# Designing a minibinder against a Chloroflexota nucleotidyltransferase domain protein

The target is a polymerase beta nucleotidyltransferase domain-containing protein from Chloroflexota, possibly represented here by a single domain.

Target sequence: MAEDLVTRLRQALPALLAPLPVDLAYLYGSVVTGYATPFSDVDIGVVLTTLPAPRERLGLLLDLEAWLAENCQIPNADVRILNDAPLIFRGKVVTEGVLLYARDEEVRVAFEVETRMRYFDYRPIHDQLQAAFFADLRERGV

Starting binder, 89 residues long: DELEFLVEFFKEVFKDFGVSNQEEKVKIIKKLVYYILPPDYLLVYSVLVRLGLDKDSIRDVLFDLFESNGIDDDDKDELYDILEERNRR

Predicted structure:
């Protein structure tokens, strides 16, 4: 099931993405982890060549989703930008996701190596910061 | 004030992209909130209330944001309950 979707996306995405400022695309989320339902979104993370202003980002994402609905029979794609996403999010996508498209193999390797290194170095720090955050919230909540 | 700025930002985005219903608003917000609104969850909750989202839509956006920030599944309900309680008026 996920493998058929990966095959369809790998066949379709190069023609769509090559003329766009998109370097990498990954499939992630429930479709990859095996918890997808028929109503689950098809989660796609993209790494852009350069990061535009938020309104331009939104226009690009909506255009990609529309194209996937019209040309790939994926009416429920949820495309998101990874460039400045939280490190935990990017790390999960790189470690758990499936590569769909890479403009250049060297770009892909650099992104994945850097992201994995930062992700695994940061995780224990993230956990400590999250615990402190919850402790502060619980004090204010009561 | 940052709350008012963010509320006006999203209202302008909804106008520019012709977004009017709750489902469309939720989808747009999810695409922008995780890198425009760093994890000040109470601020985000307040923005969503001011944008007129119903409680189910607010929960949906917040849980998506929790996931993006690596909050464990066991903690998501607790965090939401705290935020909802603090935002009650």
């Amino acid at each position: 099931m996920a493998e058929d979707l990966v095959t369809r996306l790998r066949q379709a995405l190069p023609a769509l993405l090559a003329p766009l400022p998109v370097d990498l695309a990954y499939l992630y989320g429930s479709v990859v982890t095996g918890y997808a339902t028929p109503f689950s979104d098809v989660d796609i993370g993209v790494v852009l060549t350069t990061l535009p202003a938020p309104r331009e980002r939104l226009g690009l994402l909506l255009d990609l989703e529309a194209w996937l609905a019209e040309n790939c029979q994926i009416p429920n794609a949820d495309v998101r930008i990874l460039n400045d996403a939280p490190l935990i999010f990017r790390g999960k996508v790189v470690t758990e996701g499936v590569l769909l498209y890479a403009r250049d193999e060297e770009v892909r390797v650099a992104f994945e190596v850097e992201t994995r290194m930062r992700y695994f170095d940061y995780r224990p720090i993230h956990d400590q910061l999250q615990a402190a955050f919850f402790a502060d919230l619980r004090e204010r909540g009561v | 004030d940052e709350l008012e700025f963010l509320v006006e930002f999203f209202k302008e985005v909804f106008k520019d992209f012709g977004v009017s219903n709750q489902e469309e608003k939720v989808k747009i917000i999810k695409k922008l909130v995780y890198y425009i609104l760093p994890p000040d969850y109470l601020l985000v909750y307040s923005v969503l209330v001011r944008l007129g989202l119903d409680k189910d839509s607010i929960r949906d956006v917040l849980f998506d944001l929790f996931e993006s920030n690596g909050i464990d599944d066991d903690d998501k309900d607790e965090l939401y309950d705290i935020l909802e309680e603090r935002n009650r008026r």

The site on the target spans a helix bearing Arg55, Leu58, Leu62 and Glu65, a central stretch from Asp78 to Lys92, and a C-terminal helix presenting Gln130, Phe133, Phe134, Leu137 and Arg138.

Every structure and effect described here is a computer prediction, not a measurement. Each step makes replacements in the current lead, the best binder so far, and only improvements are carried forward.

## The central stretch and its flanking helices

Step 1, Y34K+L79M, is predicted to be severely damaging. In the current lead, Tyr34 lies against target Arg80, Ala85, Pro86 and Phe89 and hydrogen-bonds to the Ile81 backbone, while binder Leu79 meets target Phe133 and Phe134. The variant cannot be placed reliably, and this step alone cannot divide the blame.

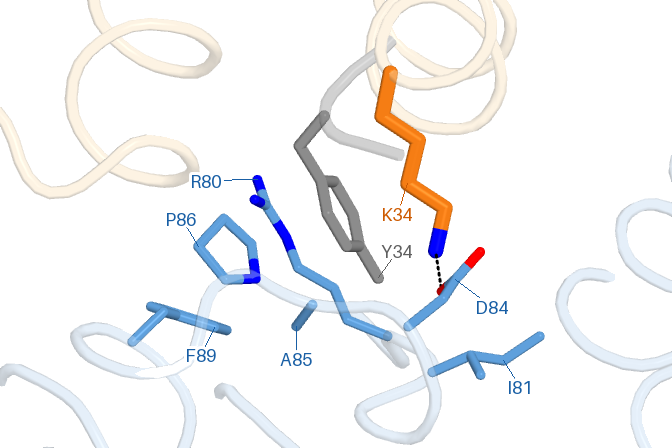
Y34K, with the old side chain gray, the new one orange, and target residues including Arg80, Pro86 and Phe89 blue. The close-ups each come from a single predicted structure, whose polar contacts are dashed; only those that persist from model to model count as bonds in the text.

Step 2 makes R86L and is predicted to impair binding. Arg86, in binder helix 5, touches target Leu137 and hydrogen-bonds to its backbone, whereas leucine finds no lasting partner. The binder shifts, bringing its Phe63 and Phe66 onto the target but breaking links that include Tyr34's bond to target Ile81.

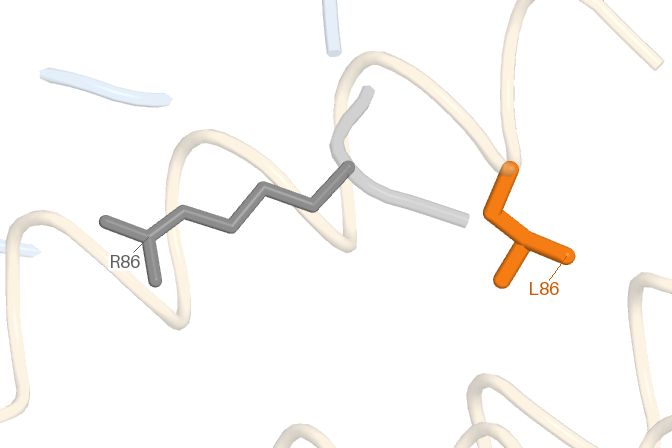
R86L, with the old binder superimposed on the new pose.

For K31L, step 3, the prediction is greatly impaired binding. From binder helix 2, Lys31 runs along target Leu58 and Leu61, forms salt bridges with Glu65 and Asp78, and hydrogen-bonds to the Val79 backbone. The variant has no dependable placement, probably because leucine offers hydrocarbon without lysine's charged tip.

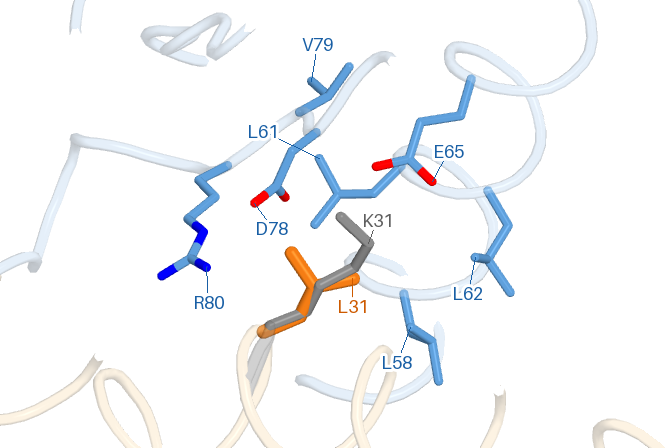
K31L overlaid on the earlier pose, near target Leu58, Leu61, Glu65, Asp78 and Val79.

In step 4, R86E is predicted to be tolerated, with no real gain, so arginine stays. Glutamate gives up target Leu137 and only grazes Arg140, while binder Lys27 gains a salt bridge to target Glu65. Arginine's contacts thus seem dispensable, and leucine's earlier cost may reflect a preference for polar residues here.

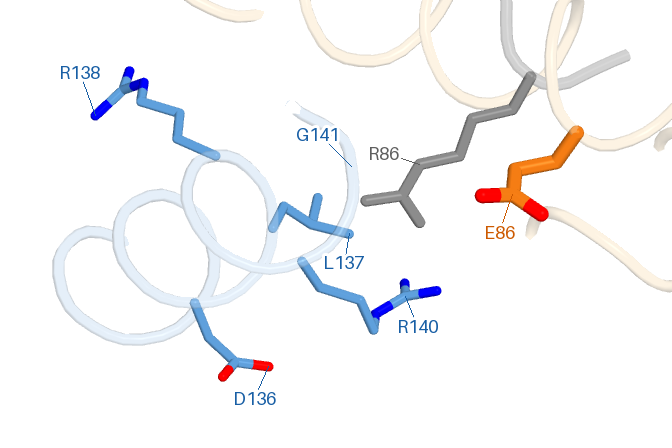
R86E beside target Leu137, Arg138 and Arg140.

Step 5, L79A, is predicted to be damaging. Leucine reaches from binder helix 5 to both target Phe133 and Phe134, but alanine reaches only Phe134, probably leaving the aromatic patch poorly covered. The backbone hydrogen bond from binder Gly70 to target Gln130 also disappears.

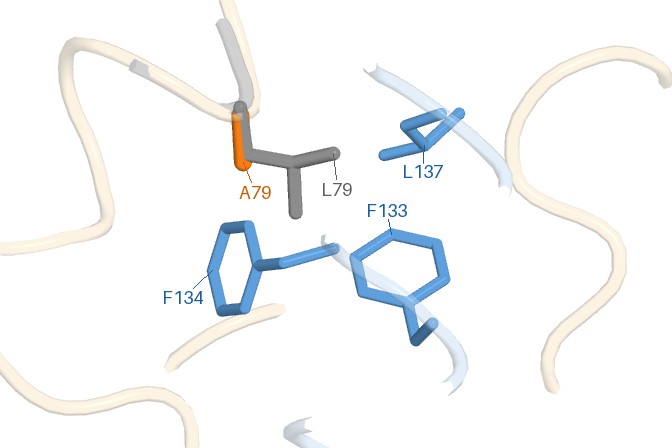
L79A facing target Phe133, Phe134 and Leu137.

With E67W in step 6, predicted binding is essentially unchanged, and the replacement is not kept. Glu67, in binder helix 4, forms a salt bridge with target Lys92. Tryptophan instead rests against target Tyr28, Phe89 and Lys92, with a backbone hydrogen bond to that lysine. The new packing apparently just offsets the lost charge pair.

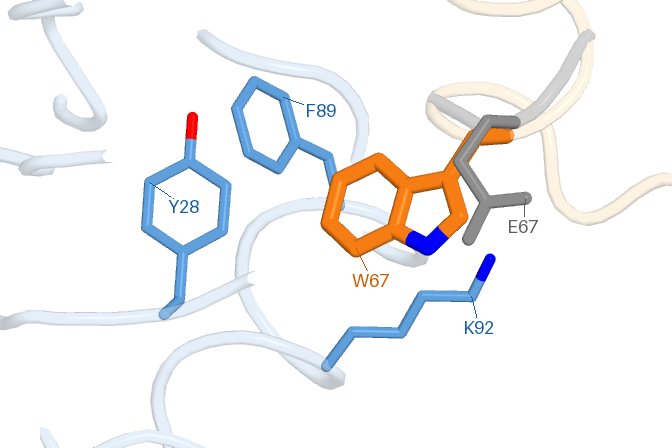
E67W among target Tyr28, Phe89 and Lys92.

## The target's Arg55, Asp84 loop and C-terminal helix

Step 7 combines D16W+I36W and is predicted to impair binding severely. Asp16, in binder helix 1, pairs with target Arg55, while the binder's loop residue Ile36 has no consistent partner. No reliable complex emerges. Losing the salt bridge is a plausible cause, but neither tryptophan is tested alone.

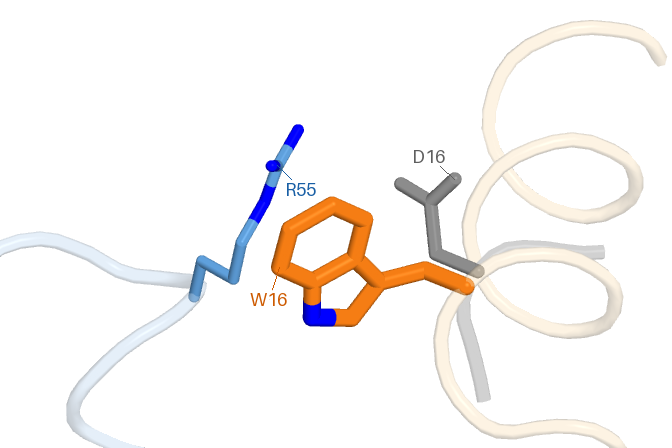
D16W next to target Arg55.

I71V+E78N, step 8, is predicted to be damaging. The binder's loop residue Ile71 touches target Gln130 and Phe134, and the shorter valine keeps only Phe134. Binder Glu78 forms a salt bridge with target Arg138, which neutral asparagine scarcely reaches. Either loss could be responsible.

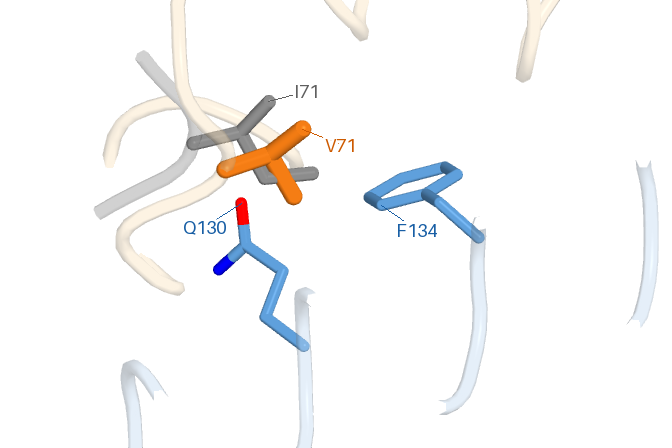
I71V with target Gln130 and Phe134.

Step 9 tries E78S alone, which is predicted to impair binding. Serine loses both the packing and the salt bridge with target Arg138, and binder Gly70 loses its bond to target Gln130. Together with step 8, this suggests that a long, acidic side chain suits the position.

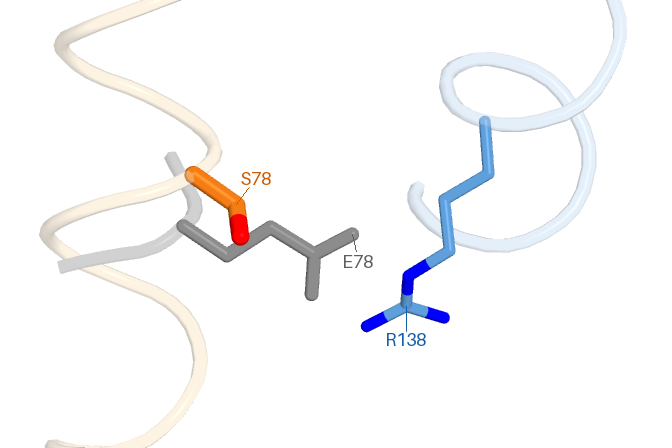
E78S opposite target Arg138.

In step 10, Y35N+R86L is predicted to be damaging. Binder Tyr35 leans on target Asp84, and asparagine adds a hydrogen bond there and contact with target Arg57. Binder Leu86 again lacks a partner, and the binder shifts much as in step 2. R86L could therefore explain the loss, leaving the effect of Y35N unresolved.

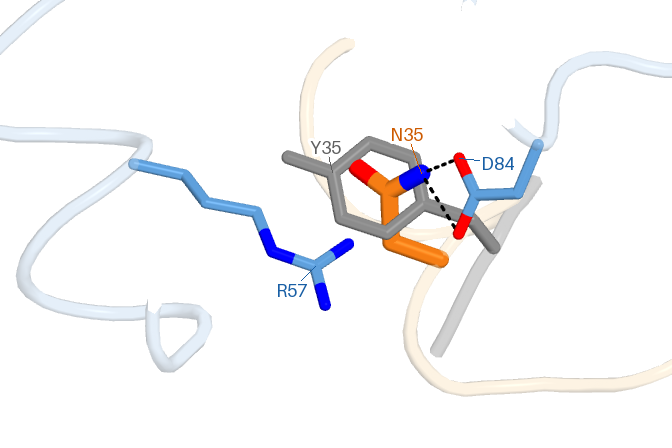
Y35N near target Arg57 and Asp84, with the old binder superimposed on the new pose.

Step 11, L79M, is predicted to be highly damaging. Methionine still meets target Phe133 and Phe134, so its own contacts do not explain the size of the drop. However, binder Ile71 and Asp75 leave target Phe134, and binder Gly70 loses its hydrogen bond. The longer, unbranched chain may unsettle its neighbors, and could have contributed in step 1.

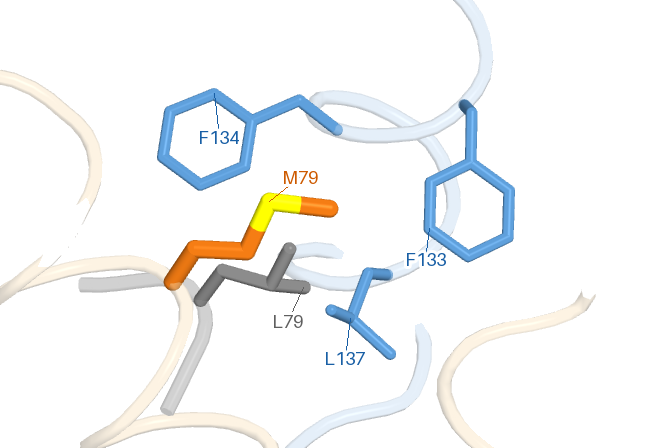
L79M against target Phe133, Phe134 and Leu137.

## Around the target's Arg80, Pro86 and phenylalanines

Y34H+E67Q is predicted to impair binding in step 12. The smaller histidine keeps target Ala85 and Pro86 but loses Arg80, Phe89 and the bond to Ile81. Glutamine, being uncharged, gives up the salt bridge to target Lys92. Step 6 hints that this bridge is replaceable, but neither replacement is isolated here.

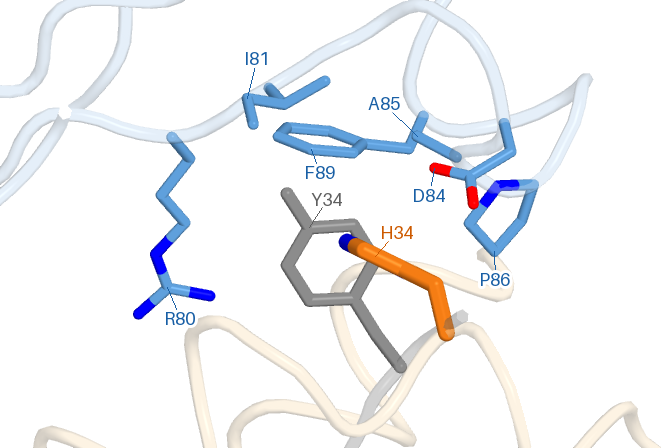
Y34H with target Arg80, Ile81, Ala85, Pro86 and Phe89.

Step 13 introduces L79E, predicted to be damaging. Glutamate retains target Phe134 but loses Phe133, and a carboxylate is probably a poor partner for these rings. Binder Tyr41 gains contacts with target Gln130 and Phe134, while binder Gly70 and Asp75 lose theirs.

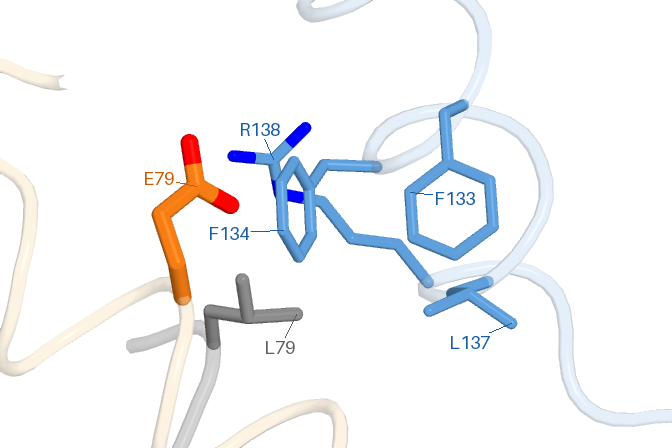
L79E near target Phe133, Phe134, Leu137 and Arg138.

For D64L, step 14, the prediction is impaired binding. Asp64, in binder helix 4, forms a salt bridge with target Arg80, whereas leucine merely touches it. Binder Tyr34 also loses its hold on target Arg80 and Ile81, suggesting that the charge pair helps organize this region.

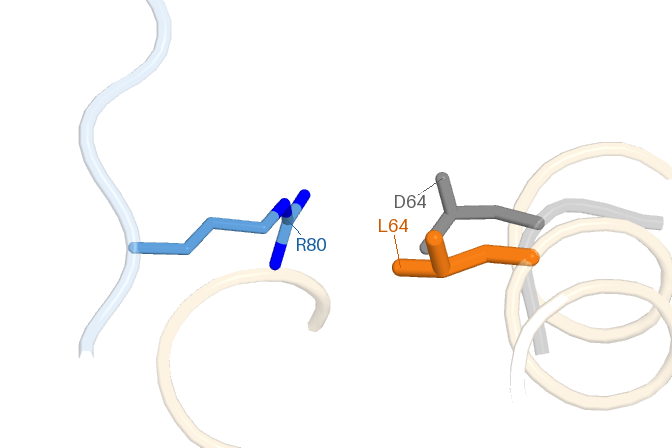
D64L beside target Arg80.

Step 15, S68L, is predicted to be advantageous and gives a new current lead. Ser68, in binder helix 4, only brushes target Arg80, Pro86, Ile88 and Phe89. Leucine settles against Phe89, plausibly covering hydrophobic surface that serine cannot. Binder Phe9 also gains contact with target Pro54, although the binder's Tyr34 leaves Phe89 and its Glu67 loses the salt bridge.

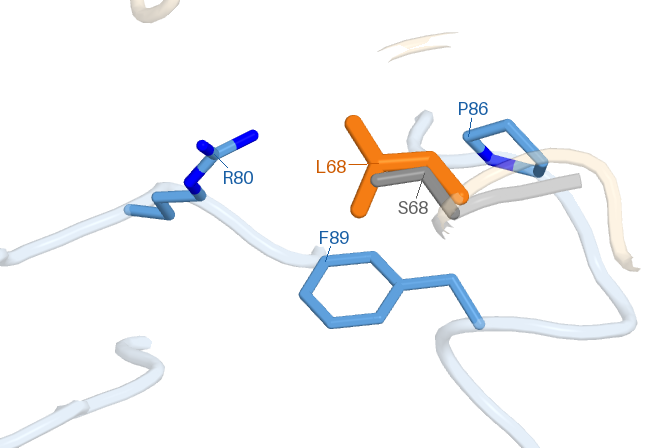
S68L with target Arg80, Pro86 and Phe89.

Step 16 adds Y35N+I36W and is predicted to improve binding, so both are kept. In the current lead, Tyr35 touches target Arg57, Ile81 and Asp84, and binder Ile36 touches target Pro54. Asparagine retains only Asp84 but hydrogen-bonds to it, while tryptophan makes no persistent target contact. The new bond or an altered loop shape might help, but the credit belongs to the pair. Both replacements appeared earlier in damaging combinations, so a poor pair need not rule out its members.

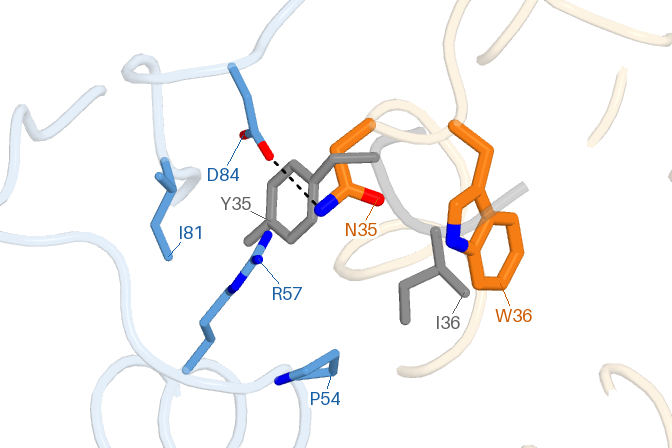
Y35N+I36W near target Pro54, Arg57, Ile81 and Asp84.

## The whole interface

The best design carries Y35N+I36W+S68L. It is predicted to bind far better than the start, with a confidently modelled interface.

Final sequence: DELEFLVEFFKEVFKDFGVSNQEEKVKIIKKLVYNWLPPDYLLVYSVLVRLGLDKDSIRDVLFDLFELNGIDDDDKDELYDILEERNRR

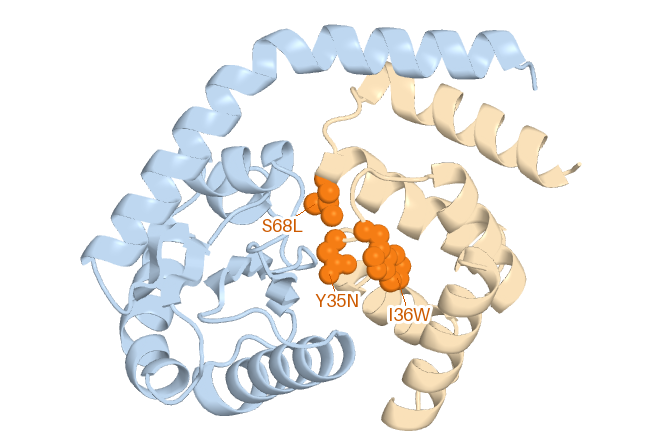
The final complex, with the target pale blue, the binder pale orange, and the Y35N+I36W+S68L side chains as orange spheres.

Along the target helix bearing Leu58, the predictions favor binder Lys31, whose charge reaches target Glu65 and Asp78. The final model accompanies it with hydrophobic Phe17, Ile28 and Leu32, and with acidic Glu12 and Asp16 facing target Arg55, though none of these is tested alone.

At the central stretch, they favor a binder with tyrosine at 34 for packing and hydrogen bonding, an acid at 64 for target Arg80, and leucine at 68 for target Phe89, along with Asn35 and Trp36 together. Binder position 67 accepts glutamate or tryptophan.

Against the C-terminal helix, they favor binder Leu79 on the phenylalanines and Glu78 opposite target Arg138, with arginine or glutamate at binder position 86. They argue against leucine at binder positions 31, 64 and 86, against a short, neutral residue at 78, and against alanine, glutamate or even the similarly hydrophobic methionine at 79.